Engineer: The target is a spermine/spermidine acetyltransferase from Alteromonadales: MRLVKVTSDQLNELMGWFNSEAELRIWSGPFFNYPFDTQSFKNDLNLDALNSYTLINDEGQMLGFGQYYLREGRCHLGRLVIAPSERGKGLAKVLINLLGEQGKQQFNCDSLSLFVYSHNTHAKTAYEKLGFIQTQYPADMPLDGCIYMTC

The starting design is a 78-residue minibinder: MTVEEIVEDMELDSEEQRLAFILVLKLVEENGYSITRKKADLLIERFKKSYRREKAKGLSFEEAVQNVFERILGFLRQ

The two are predicted to dock like this:
């Protein structure tokens, strides 16, 4: 499994992983257009400005997507998602480890961060198992009901 | 619609605050986001809170706008 920069065909596939506004909002937060088209989705992902990668297998099947950028001195991970048909296989760990190693090297930092909704106990527990710890954010939280986690 | 047209009809606390919001949203557009009335509606209360906080620090208008822009960009990126 490896990371590749997201392609236009992969972006179109990613758009198909969300089948309702509610499914989109859990992942995107409130600032994505719904309904969306390719251009609005690309703009809302800030795709040209952010490090945006897909996780693929040896056959080139798209397994997941994520972004990273430098935030508060850490490699911040965002928009993490696993293909619906591939969930429950430990792929989130693979995605996070690959994005994290690449971003830490790129930014010369030794830490990762992310946001997660506090009521999303499943995701919070998964991140804790990966070594993330709830950490106080040094500014106003970007979303109501979010926590900041670092490792 | 332009950012100016979107913000013209919105409820801001002062004309200084209105100009600041316009400039922040233009900087957001320069960073690859498209601004719509719906997105501006979602951002306005966070903008007001952030701008009041920066103004209370005694920063110049330009410094306050830049700091609020960076905070708003962080809200969009999550």
């Amino acid at each position: 499994m490896r990371l590749v920069k997201v392609t236009s065909d992969q972006l179109n596939e990613l758009m198909g992983w969300f089948n309702s506004e509610a499914e989109l909002r859990i992942w995107s937060g409130p600032f994505f257009n719904y309904p969306f088209d390719t251009q609005s989705f690309k703009n809302d992902l800030n795709l040209d400005a952010l490090n945006s990668y897909t996780l693929i297998n040896d056959e080139g099947q798209m397994l997941g997507f994520g972004q990273y950028y430098l935030r508060e001195g850490r490699c911040h991970l965002g928009r993490l998602v696993i293909a619906p048909s591939e969930r429950g296989k430990g792929l989130a760990k693979v995605l996070i480890n690959l994005l994290g190693e690449q971003g830490k090297q790129q930014f010369n930092c030794d830490s990762l961060s992310l946001f997660v909704y506090s009521h999303n106990t499943h995701a919070k527990t998964a991140y804790e198992k990966l070594g993330f710890i709830q950490t106080q954010y040094p500014a106003d939280m970007p979303l109501d009901g979010c926590i900041y986690m670092t490792c | 619609m332009t950012v100016e047209e979107i913000v013209e009809d919105m409820e801001l606390d002062s004309e200084e605050q209105r100009l600041a919001f316009i400039l922040v949203l233009k900087l957001v557009e320069e960073n690859g986001y498209s601004i719509t009335r719906k997105k501006a509606d979602l951002l306005i209360e966070r903008f007001k809170k952030s701008y009041r906080r920066e103004k209370a620090k005694g920063l110049s208008f330009e410094e306050a706008v830049q700091n609020v822009f960076e905070r708003i960009l962080g809200f969009l990126r999550q």

Where does it sit?

Analyst: Against the target's loops around Phe31, Asn46 and Pro142, with neighboring helix and strand residues. All structures here, and all verdicts on binding, are computed rather than measured.

Engineer: Tell me whether the binder gains or loses affinity with Y33E and R46H.

Analyst: It loses a great deal of predicted affinity. Its Tyr33 packs against target Asp44 and Asn46, while its Arg46 forms a salt bridge with target Asp144. The variant has no reliable pose, so I can't divide the blame.

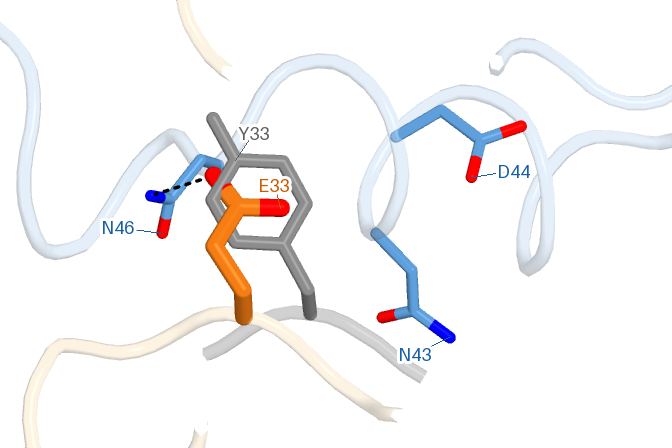
Y33E near target Asn43, Asp44 and Asn46, with the old side chain gray, the new one orange and target residues blue. The close-ups each come from a single predicted structure, whose polar contacts are dashed; some don't hold up in repeat predictions, and the text doesn't count them.

Engineer: Does N31Y give the target a stronger partner?

Analyst: No, an equivalent one is predicted, so Asn31 stays. This helix 2 position hydrogen-bonds to target Asn46 through backbone, and tyrosine preserves that bond.

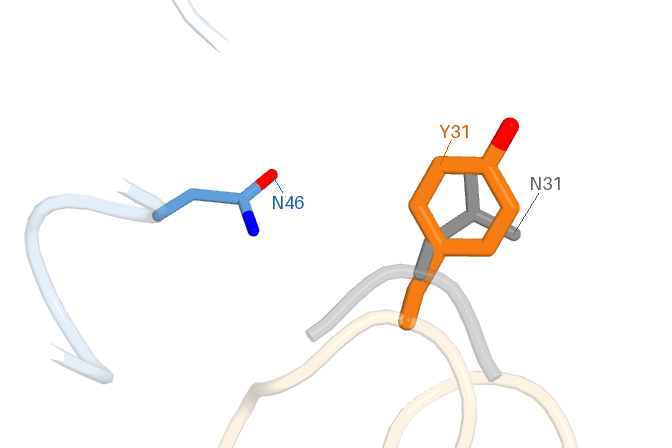
N31Y beside target Asn46.

Engineer: Do K49E and L76E leave binding intact?

Analyst: No, they severely impair predicted binding, leaving no dependable pose. Binder Lys49 grazes target Asp140, and binder Leu76 rests on target Phe31. Glutamate plausibly suits neither an acidic neighbor nor an aromatic one.

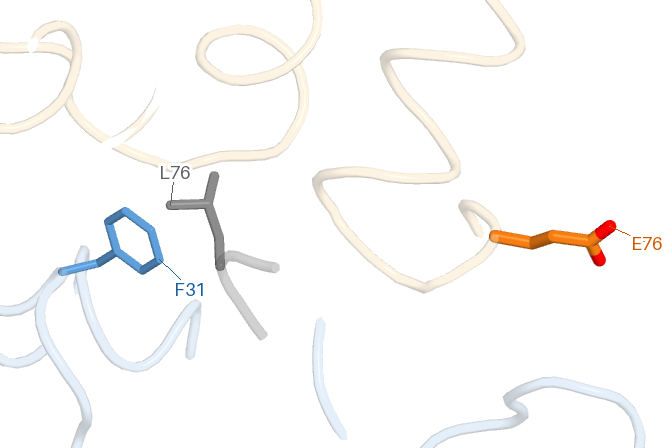
L76E laid onto the earlier pose, near target Phe31.

Engineer: If L76R were the only difference, would binding remain the same?

Analyst: No, it is predicted to fall sharply, again with an uncertain pose. This isolates the helix 4 leucine and suggests that its spot against target Phe31 needs an uncharged, hydrophobic side chain.

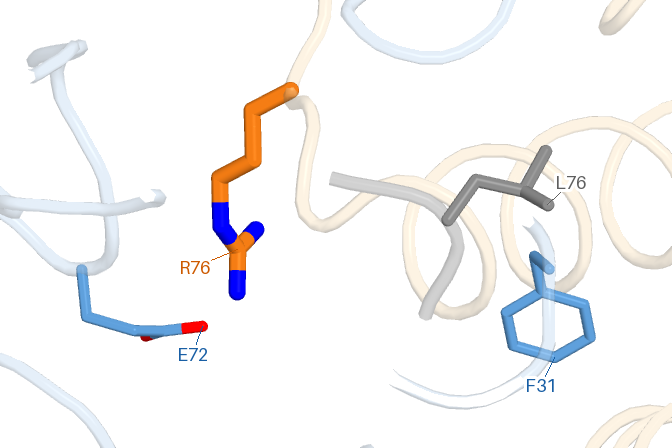
L76R laid onto the earlier pose, near target Phe31 and Glu72.

Engineer: Does the S34T variant gain or lose affinity?

Analyst: It gains predicted affinity and becomes the best design so far. Serine in this binder loop only brushes target Asn43, whereas threonine makes backbone and side-chain hydrogen bonds to it. Binder Gly32 also bonds to that asparagine, so the branched side chain may steady the loop. In exchange, binder Tyr33 loses its bond to target Asn46, and binder Leu42 leaves target Pro30.

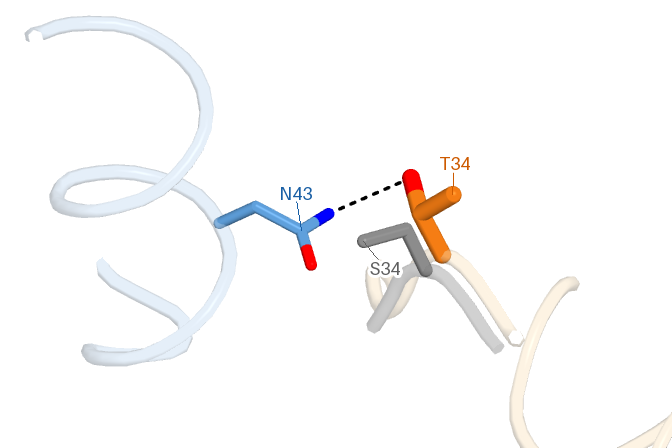
S34T beside target Asn43.

Engineer: Do F75M and Q78A make a stronger partner than that?

Analyst: Yes, a stronger one is predicted, and both carry forward. Binder Met75 lies against target Phe31 and Pro142, as phenylalanine does. At the binder's end, alanine trades a backbone bond to target His76 for one to Arg79, and extends the packing from target Leu143 to Phe115 and Pro142. A small residue may seat better, though this step doesn't separate the changes.

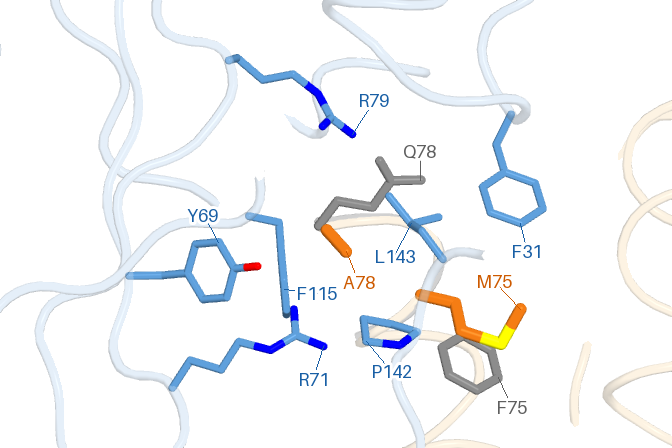
Q78A and F75M among target Phe31, Arg79, Phe115, Pro142 and Leu143.

Engineer: Do N31L and R46K leave binding intact?

Analyst: No, they impair modelled binding. Binder Leu31 keeps the backbone bond. In helix 3, Lys46 keeps the salt bridge to target Asp144 but lacks arginine's hydrogen bond to the backbone of target Met141, a possible cause.

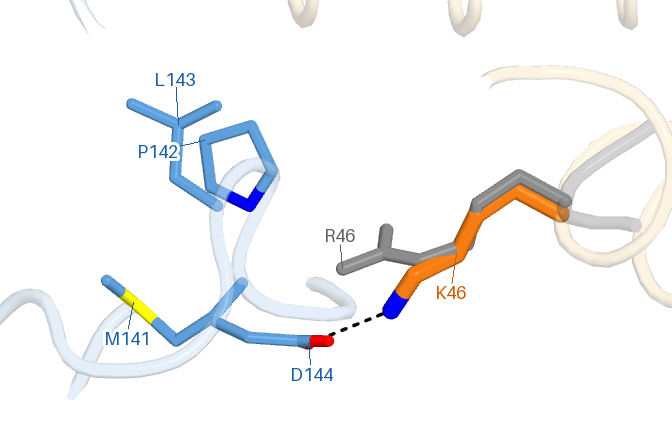
R46K near target Met141, Pro142, Leu143 and Asp144.

Engineer: With D13E and Y33I as the only differences, would binding remain the same?

Analyst: Yes, it is predicted to stay about level, and neither is kept. Binder position 13 has no lasting target contact either way. Ile33 still packs against target Asn46, while losing the hydrogen bond to it and the contact with target Asp44, so those two appear dispensable.

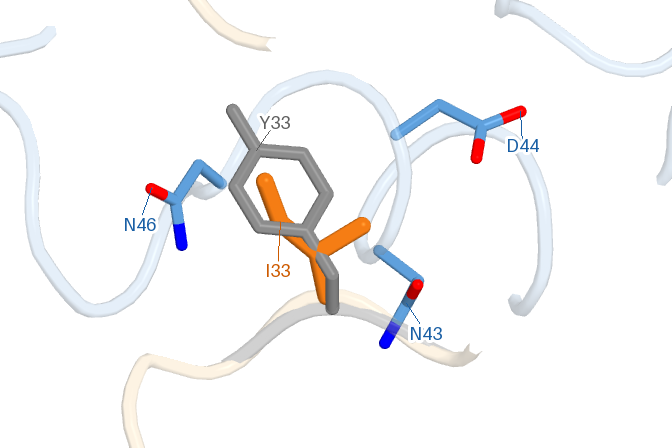
Y33I near target Asn43, Asp44 and Asn46.

Engineer: Tell me whether K39W with A78F gains or loses affinity.

Analyst: It loses heavily in the prediction. Binder Lys39 has a salt bridge to target Asp44 and a bond to the backbone of target Phe31; tryptophan offers only packing. Binder Phe78 touches more residues, including target Tyr117 and Cys146, but loses the backbone bond to target Arg79. Extra bulk apparently can't replace those polar contacts.

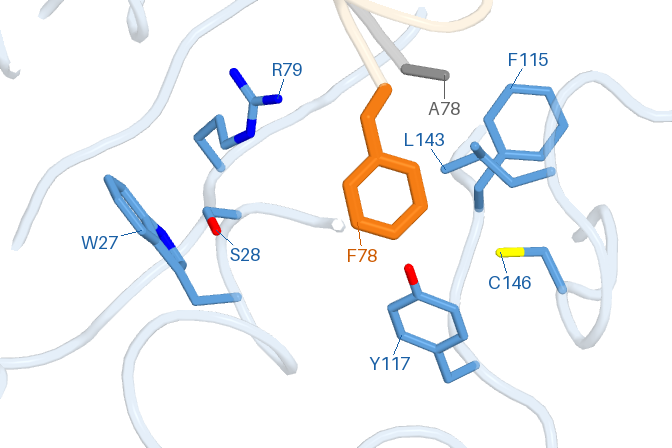
A78F among target Ser28, Arg79, Phe115, Tyr117, Leu143 and Cys146.

Engineer: Could R53Y and L76Y give the target a stronger partner?

Analyst: No, a much weaker one is expected. Binder Tyr53 gives up arginine's salt bridge to target Asp140. Binder Tyr76 retains leucine's contacts with target Phe31 and Arg79. The lost bridge is the visible cost, but the larger ring at 76 could matter too.

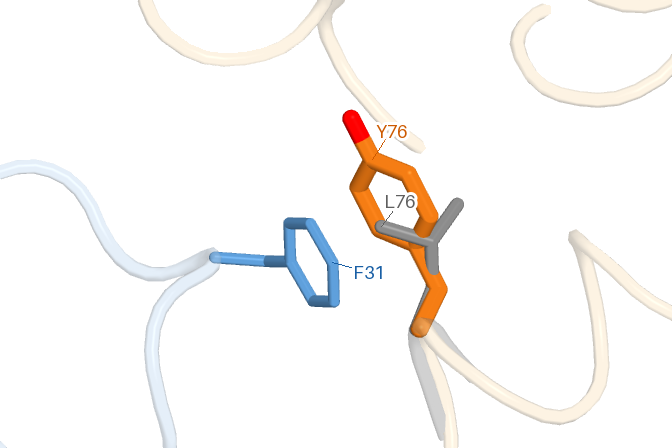
L76Y beside target Phe31.

Engineer: Does R77Q leave binding intact?

Analyst: No, it impairs predicted binding. Glutamine at this helix 4 position still lies against target Leu50 and Tyr69, but loses the hydrogen bond to target Asn46. Binder Tyr33 and Thr34 also lose hydrogen bonds, so arginine's reach may help organize that patch.

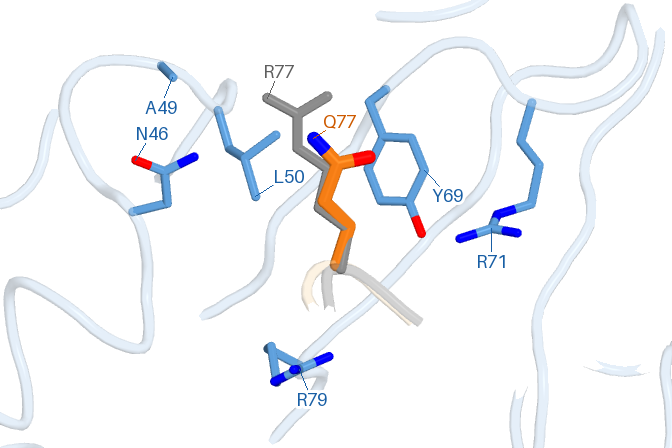
R77Q near target Asn46, Leu50, Tyr69 and Arg79.

Engineer: Would binding remain the same with K39Y and G74E?

Analyst: No, computed binding decreases. Binder Tyr39 meets target Asp44 with a hydrogen bond instead of a salt bridge. Binder Glu74 keeps glycine's backbone bond to target Arg71 and adds a salt bridge, but sits near target Glu72, whose like charge may offset the benefit.

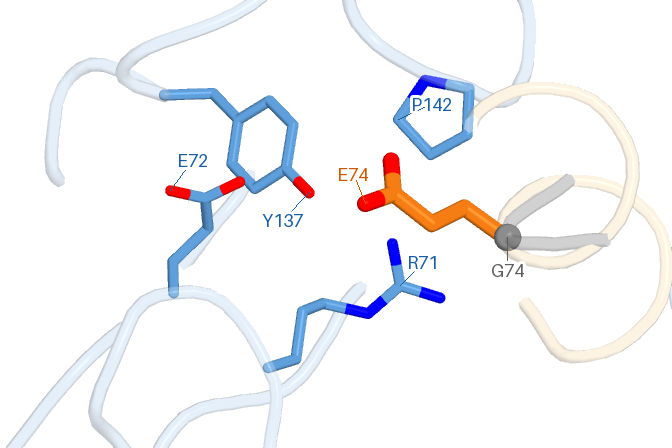
G74E near target Arg71, Glu72, Tyr137 and Pro142.

Engineer: Does the variant with K38R and R71E gain or lose affinity?

Analyst: It gains predicted affinity and becomes the best design so far. In helix 3, Lys38 only skims target Tyr34, whereas arginine hydrogen-bonds to the backbones of target Pro30 and Phe32, despite nearby target Arg25. Binder position 71 goes from no steady contact to a like charge near target Asp140. Meanwhile binder Lys49 gains a bridge to that aspartate, and binder Arg46 loses its own to target Asp144. Arg38's bonds are a plausible explanation, but neither change is isolated.

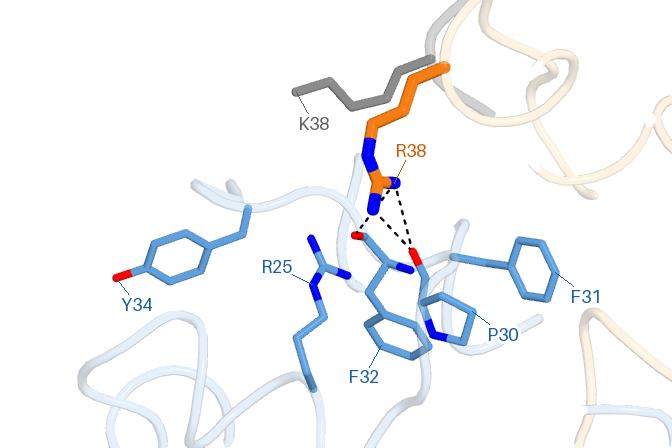
K38R among target Arg25, Pro30, Phe31, Phe32 and Tyr34.

Engineer: Do K39I and R77E make a stronger partner than that design?

Analyst: No, a far weaker one is predicted. Binder Ile39 touches target Phe31 but forfeits all of lysine's polar bonds. Binder Glu77 holds on to target Tyr69 while losing target Asn46 and Leu50. Both positions seem to suit long, positive side chains.

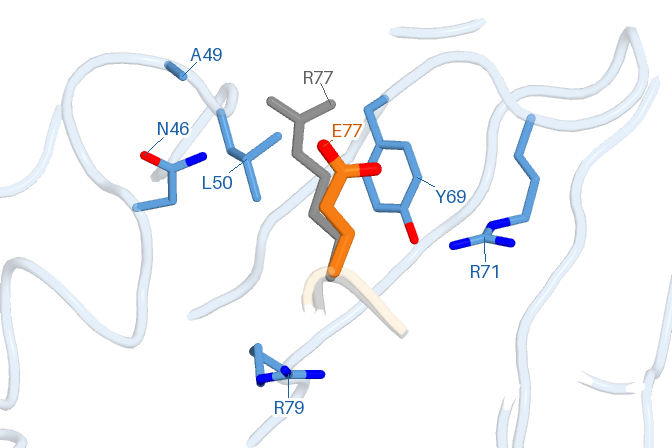
R77E near target Asn46, Leu50, Tyr69 and Arg79.

Engineer: Do K39E and R53P leave binding intact?

Analyst: No, they impair it in the model. Binder Glu39 faces target Asp44 with a like charge, replacing an attraction. Binder Pro53 drops the bridge to target Asp140 and may distort helix 3, where Lys49 loses its bridge too.

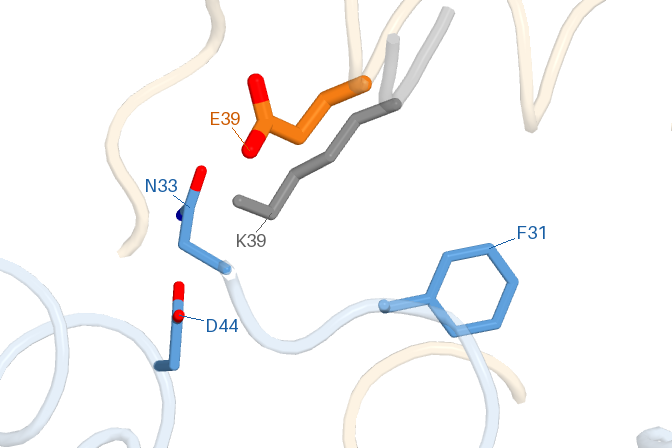
K39E near target Phe31, Asn33 and Asp44.

Engineer: If Y33W and L43K were the only differences, would binding hold steady?

Analyst: No, it is predicted to drop steeply. Binder Trp33 keeps target Asn46 and loses Asp44, much like the tolerated isoleucine. That points tentatively to binder position 43, where leucine packs against target Phe31 and lysine hardly reaches it.

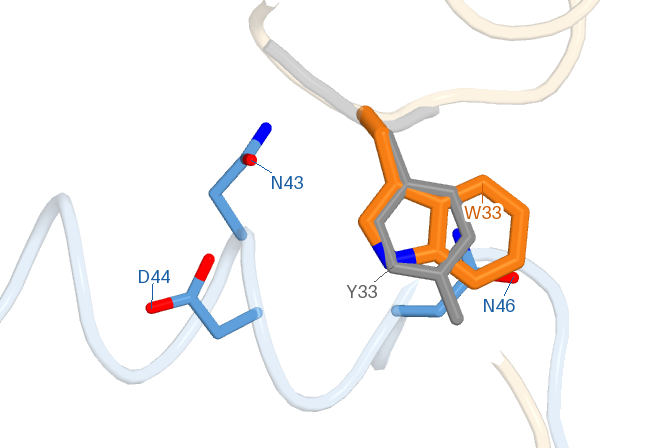
Y33W near target Asn43, Asp44 and Asn46.

Engineer: Tell me whether M75I gains or loses affinity.

Analyst: Neither; predicted affinity is essentially unchanged, and methionine stays. Both side chains contact target Phe31 and Pro142, suggesting that this spot accepts different hydrophobic shapes.

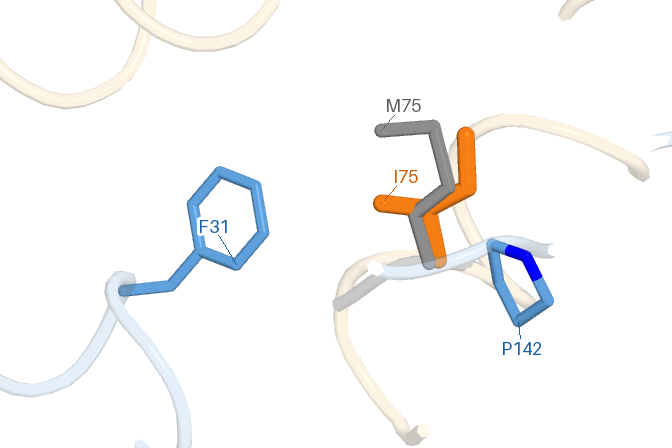
M75I beside target Phe31 and Pro142.

Engineer: Which design ranks highest overall?

Analyst: The one carrying S34T, K38R, R71E, F75M and Q78A, predicted to bind far better than the start: MTVEEIVEDMELDSEEQRLAFILVLKLVEENGYTITRRKADLLIERFKKSYRREKAKGLSFEEAVQNVFEEILGMLRA

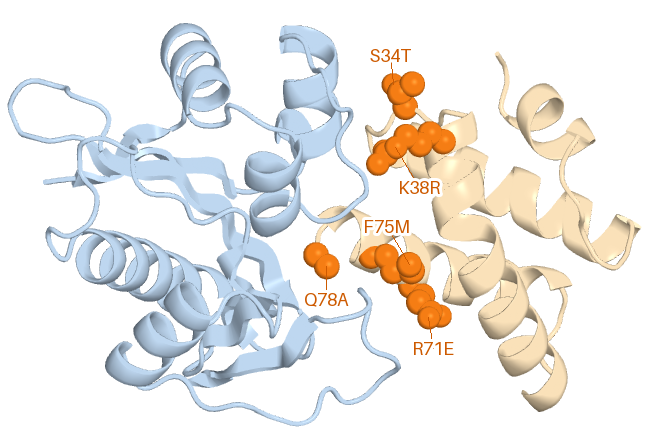
The final complex, with the target pale blue, the binder pale orange and side chains that differ from the start as orange spheres.

Engineer: What does this target want from a binder?

Analyst: The predictions favor hydrophobic side chains around target Phe31, supplied by binder Leu42, Leu43, Leu76 and methionine or isoleucine at 75. Around that core they favor polar anchors: binder Thr34 for target Asn43, and binder Arg77 for target Asn46. On the less direct evidence of paired changes, they also favor binder Arg38 and Arg46 for bonding to the target's backbone, Lys39 and Arg53 opposite target Asp44 and Asp140, and a small residue at 78.

They argue against charge at binder position 76 and probably 43, against shortening Arg77, and against trading salt bridges for aromatic bulk.